Scientist: The target is bacterial 30S ribosomal protein S6, with this sequence: MKKTFKLQVENKHPDRVVEGIKHEVRKYIKRENKKQLPEDKDFWFFDCKFAIEGDEPKVIQFSEITKSIDEAAASGKETFYLEIIARAEKRPEKEVEEIENIPELSEDDIK

The starting minibinder is: SEEELFDFKLNLRNLIYSLHQIPSPEDKLKLLDKNYNDFMRGSRNSEFRRIFRRIYRRLRRKILAQ

Colleague: All the structures and binding effects here come from computation, not measurement.

Scientist: Gain, loss or no change from editing the binder with F to L at position 6 and L to Y at position 10?

Colleague: A predicted loss. In the starting design, our parent, F6 in the first helix rests against target I29, K30 and N33, and L10 against target F46 and F62. The variant cannot be placed reliably, so its contacts are unknown, and neither edit can be blamed alone.

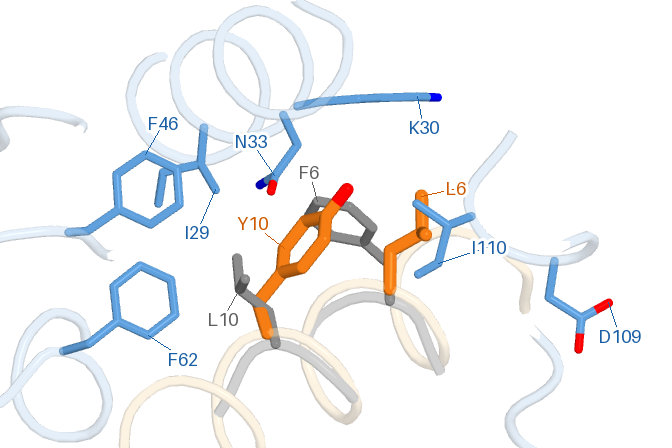
F to L at position 6 and L to Y at position 10, old side chains gray and new orange, with target I29, K30, N33, F46 and F62 in blue. Throughout, dashed lines are the polar contacts of just the one model drawn; the discussion ignores those that don't recur across predictions.

Scientist: Up, down or flat: how does N to Q at position 14 affect binding?

Colleague: Up, in the prediction, so this becomes the parent. Both side chains lie against target F45 and F62 and hydrogen-bond to the backbone of target F46. Glutamine, one carbon longer, also bonds to the backbone of target W44, which binder R13 releases. The extra reach seems to suit this strand, although binder N11 loses touch with target S63.

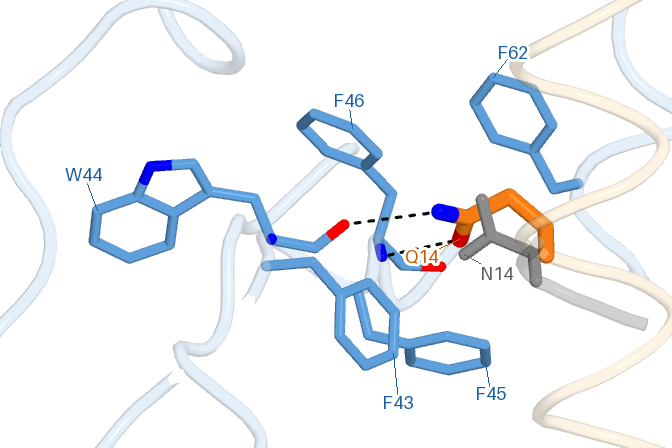
N to Q at position 14, with target W44, F45, F46 and F62.

Scientist: Would V in place of that glutamine, Q to V at position 14, bind better or worse than the parent?

Colleague: Far worse, as modelled, and no dependable pose emerges. Valine is short, branched and nonpolar, so it presumably cannot replace glutamine's reach or its bonds to the target backbone.

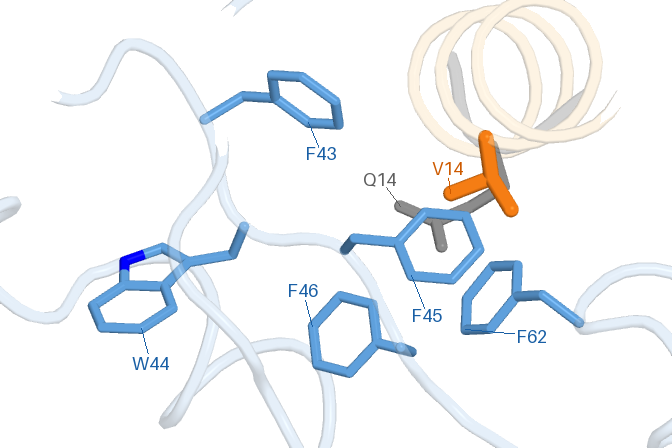
Q to V at position 14, beside target W44, F45, F46 and F62.

Scientist: With K to W at position 34, would the complex be more or less stable?

Colleague: About equally stable, by prediction, so the parent stays. In the binder's second helix, K34 forms a salt bridge with target E64 but sits near the like charge of target K67. Tryptophan lies against both, perhaps giving up an attraction and a repulsion that roughly cancel.

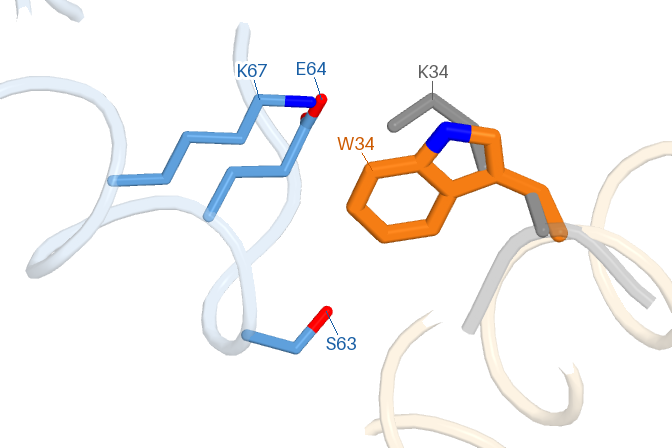
K to W at position 34, near target E64 and K67.

Scientist: How would binding shift with Q to E at position 14 and E to N at position 47?

Colleague: It is not expected to shift, and neither edit is kept. Glutamate retains the bond to the target's F46 backbone and touches target F45, F46 and F62, while binder R13 regains the bond to target W44. Position 47 only grazes the target either way. A polar side chain of glutamine's length may matter more than the number of bonds it makes.

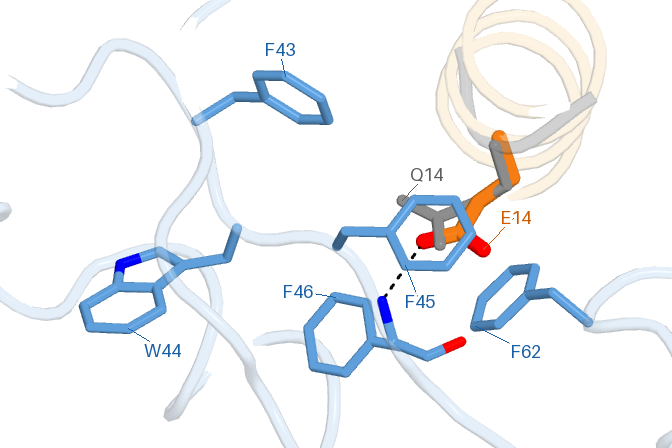
Q to E at position 14, with target W44, F45, F46 and F62.

Scientist: Characterise the effect of E to R at position 3.

Colleague: Neutral: predicted binding is unaltered, and the parent stands. Arginine still touches target R26, but a salt bridge becomes a pairing of like charges. New contacts elsewhere, including binder K9 and L12 with target I99, may compensate, or that bridge may contribute little.

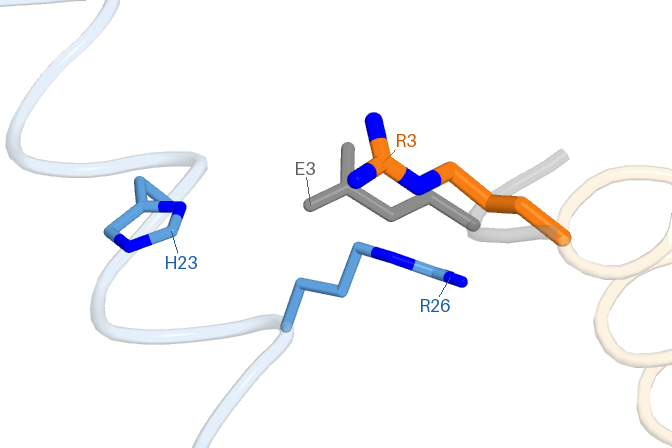
E to R at position 3, near target H23 and R26.

Scientist: Gain, loss or no change from Q to I at position 14?

Colleague: A computed loss. Isoleucine still meets target F45 and F62, but its side chain cannot hydrogen-bond to the target backbone, which is the likely cost. Binder R13 also loses contact with target F43.

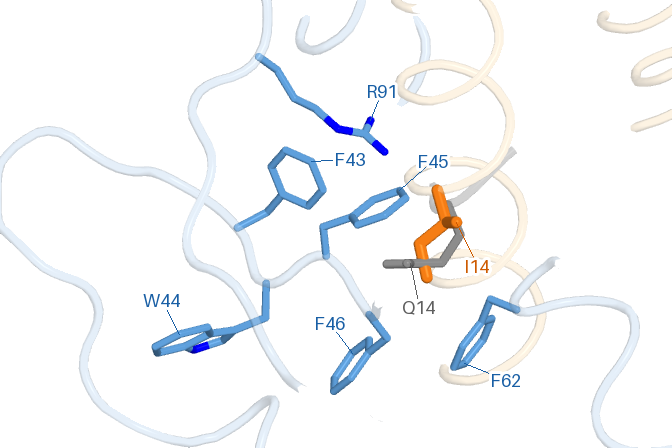
Q to I at position 14, with target F43, W44, F45, F46 and F62.

Scientist: Up, down or flat for S to N at position 1 together with Q to I at position 14?

Colleague: Down, the prediction says. Position 1 has no lasting contact with the target in either form, and isoleucine again keeps the aromatic contacts without the hydrogen bonds. Since it also loses alone, it probably explains this result.

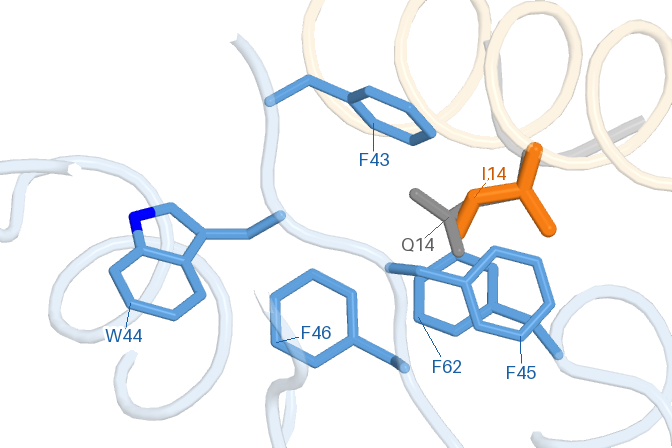
Q to I at position 14, beside target W44, F45, F46 and F62.

Scientist: Would Q to W at position 14 with S to V at position 18 bind better or worse than the parent?

Colleague: Far worse by prediction, with no trustworthy placement. The parent's S18 only brushes target F45 and Q61, whereas Q14 is closely engaged. Tryptophan's bulk is the likelier problem, though the edits are not separated.

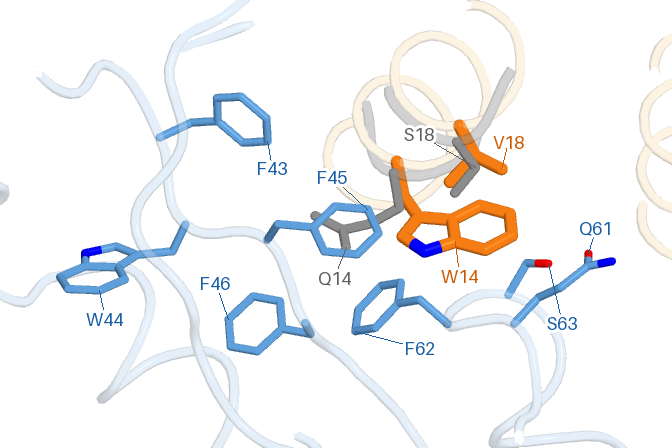
Q to W at position 14 and S to V at position 18, near target F45, F46, Q61 and F62.

Scientist: Would Q to L at position 14 make the complex more or less stable?

Colleague: Less stable, as computed. Leucine touches target F43, F45 and F62 but forfeits both backbone bonds. Even among aromatic rings, hydrophobic contact apparently cannot substitute for pairing with the strand's polar backbone groups.

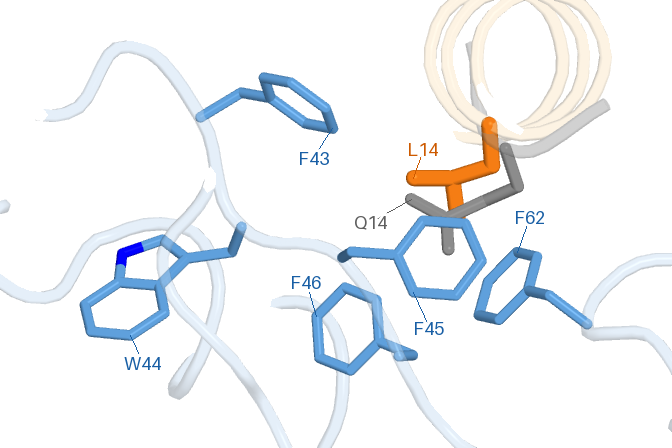
Q to L at position 14, with target F43, F45 and F62.

Scientist: How would binding shift with F to H at position 6 and D to E at position 7?

Colleague: Predicted binding holds level, and the parent is unchanged. Histidine trades phenylalanine's packing against target I29, K30 and N33 for a hydrogen bond to N33. Binder positions 7 and 3 both lose their salt bridges to target R26. The contacts don't explain why this costs so little.

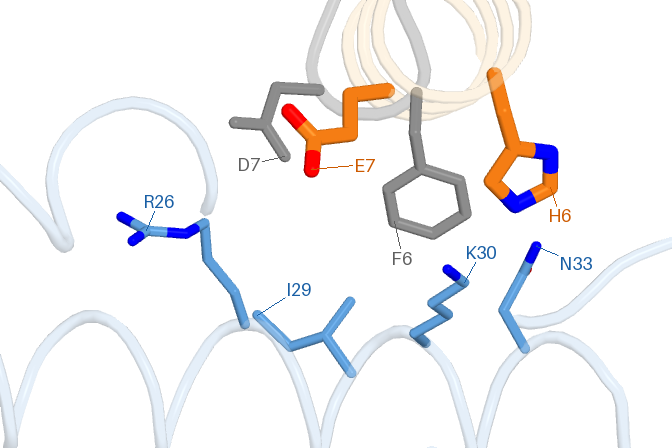
F to H at position 6 and D to E at position 7, near target R26, I29, K30 and N33.

Scientist: Characterise the effect of G to R at position 42.

Colleague: Favourable: modelled binding improves, and this is the new parent. Glycine has no steady contact, while arginine reaches from the second helix to lie along target K67 and form a salt bridge with target D70. That added pairing plausibly helps, and arginine also generally supports a helix better than glycine.

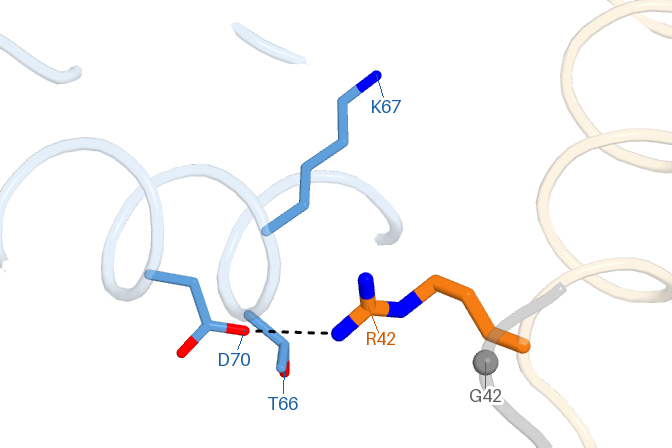
G to R at position 42, with target T66, K67 and D70.

Scientist: Gain, loss or no change from N to F at position 11 and Q to K at position 14?

Colleague: A large predicted loss, leaving the binding geometry uncertain. In the parent, N11 and Q14 both touch target F62. A bulky ring might crowd that spot, and lysine's charged tip cannot accept a hydrogen bond as glutamine can. Either edit could be responsible.

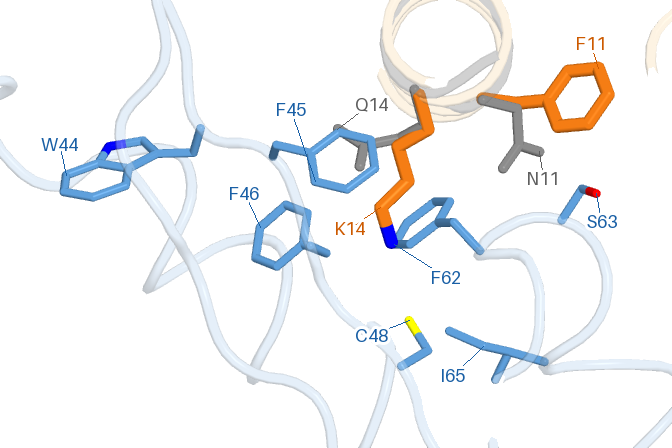
N to F at position 11 and Q to K at position 14, overlaid on the parent's pose near target W44, F46, F62 and S63.

Scientist: Up, down or flat for F to M at position 8 with Q to W at position 14?

Colleague: Sharply down in the prediction, again without a reliable pose. Binder F8 has no steady target contact to lose. Both designs containing W14 fare very poorly, which points toward tryptophan, although it never appears alone.

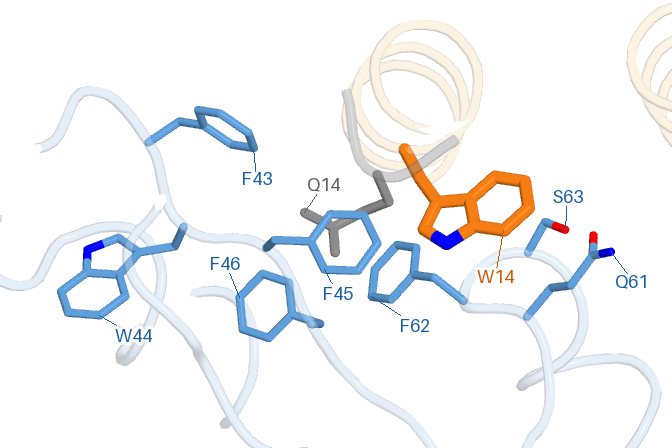
Q to W at position 14, beside target W44, F45, F46 and F62.

Scientist: Would L to E at position 10 with N to Q at position 35 bind better or worse than the parent?

Colleague: Better, as modelled, and both edits carry forward. L10 lies against target F46 and F62; glutamate keeps F62, touches target I29 and hydrogen-bonds to target N33. At position 35, glutamine keeps asparagine's bond to target S63, adds one to target E64, and rests against target Q61 and E64. Both add polar partners, so neither gets sole credit.

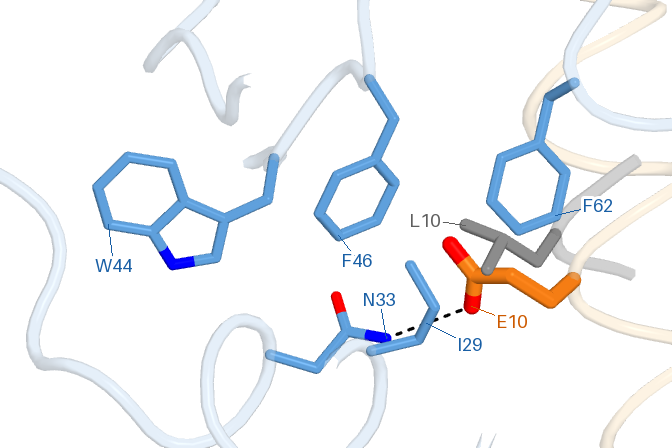
L to E at position 10, with target I29, N33, F46 and F62.

Scientist: With I to V at position 16, would the complex be more or less stable?

Colleague: Less stable, by prediction. Both side chains touch target E95 and I99, but valine is one carbon smaller and may fill the space less well. Binder H20 also loses contact with target E95.

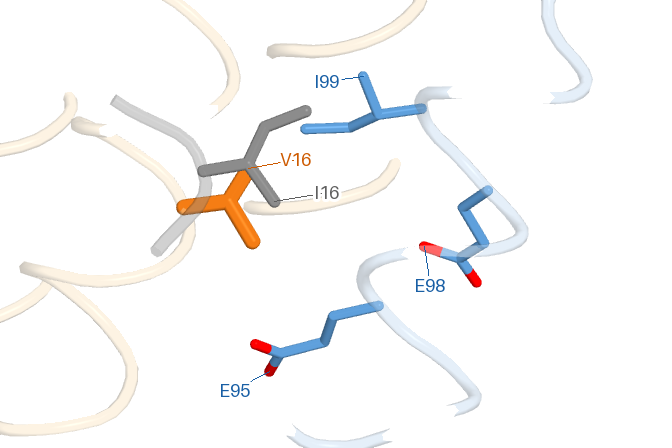
I to V at position 16, near target E95, E98 and I99.

Scientist: How would binding shift with I to V at position 55?

Colleague: It is expected to weaken. I55, in the binder's third helix, sits against target I102. Valine meets target I99 instead, and the pose shifts, rearranging several other contacts. Isoleucine may help hold this helix in position.

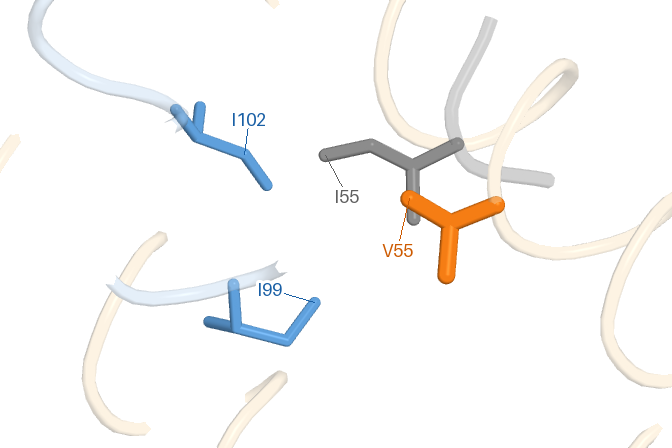
I to V at position 55, with target I99 and I102.

Scientist: Characterise the effect of I to E at position 16 with Q to M at position 35.

Colleague: Neutral in the prediction, so neither is kept. Glutamate retains contact with target I99 but loses target E95. Methionine still lies against target Q61 and E64, without glutamine's hydrogen bonds. The contacts don't show why these losses are tolerated, but they suggest that those bonds are not essential.

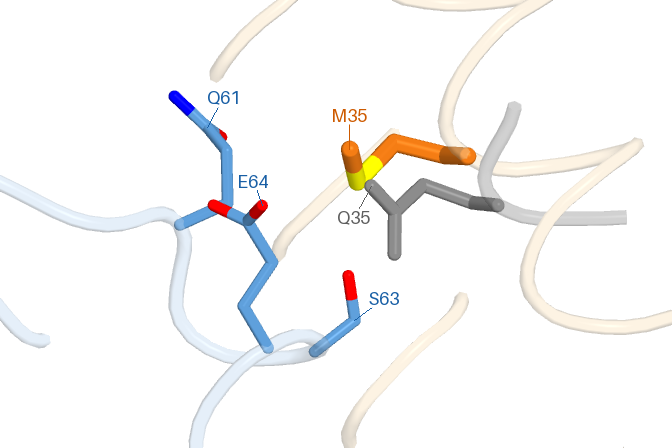
Q to M at position 35, near target Q61, S63 and E64.

Scientist: Gain, loss or no change from E to D at position 3 and F to L at position 48?

Colleague: A predicted gain, and both edits are kept. Aspartate touches target R26 and forms a salt bridge with it, just as glutamate does, while position 48 has no steady target contact before or after. The contacts don't explain the gain or reveal which edit supplies it.

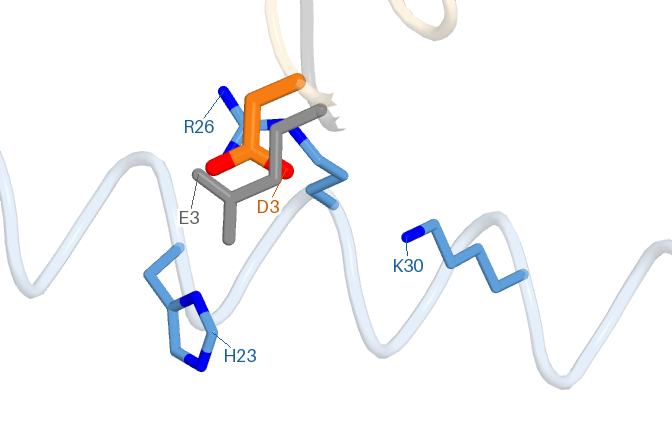
E to D at position 3, with target H23, R26 and K30.

Scientist: Which design is best overall?

Colleague: That one, which has a confidently modelled interface and is predicted to bind far better than the start. It carries E to D at position 3, L to E at position 10, N to Q at position 14, N to Q at position 35, G to R at position 42 and F to L at position 48.

Its sequence is: SEDELFDFKENLRQLIYSLHQIPSPEDKLKLLDKQYNDFMRRSRNSELRRIFRRIYRRLRRKILAQ

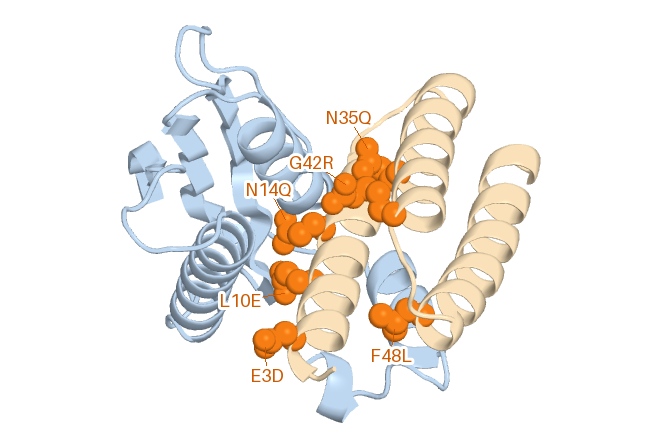
The whole final complex, target pale blue and binder pale orange, with side chains that differ from the start as orange spheres.

Scientist: What does this target want from a binder?

Colleague: The predictions most clearly favour glutamine at binder position 14, bonding to the backbone of target W44 and F46 while lying against F45 and F62. Glutamate is tolerated there in a paired edit. Nearby, binder R13 and Y17 cover target F43, though no edit probes them.

They also favour arginine at position 42, facing target D70, and isoleucine over valine at positions 16 and 55, against target I99 and I102 respectively. Binder E10 and Q35, long polar side chains that both pack and hydrogen-bond, are favoured as a pair, as are D3 and L48. Individual salt bridges from positions 3 and 34 appear dispensable.

Above all, the predictions argue against hydrophobic or bulky replacements at position 14, however inviting its aromatic surroundings look. They also disfavour binder K14 with F11, and L6 with Y10.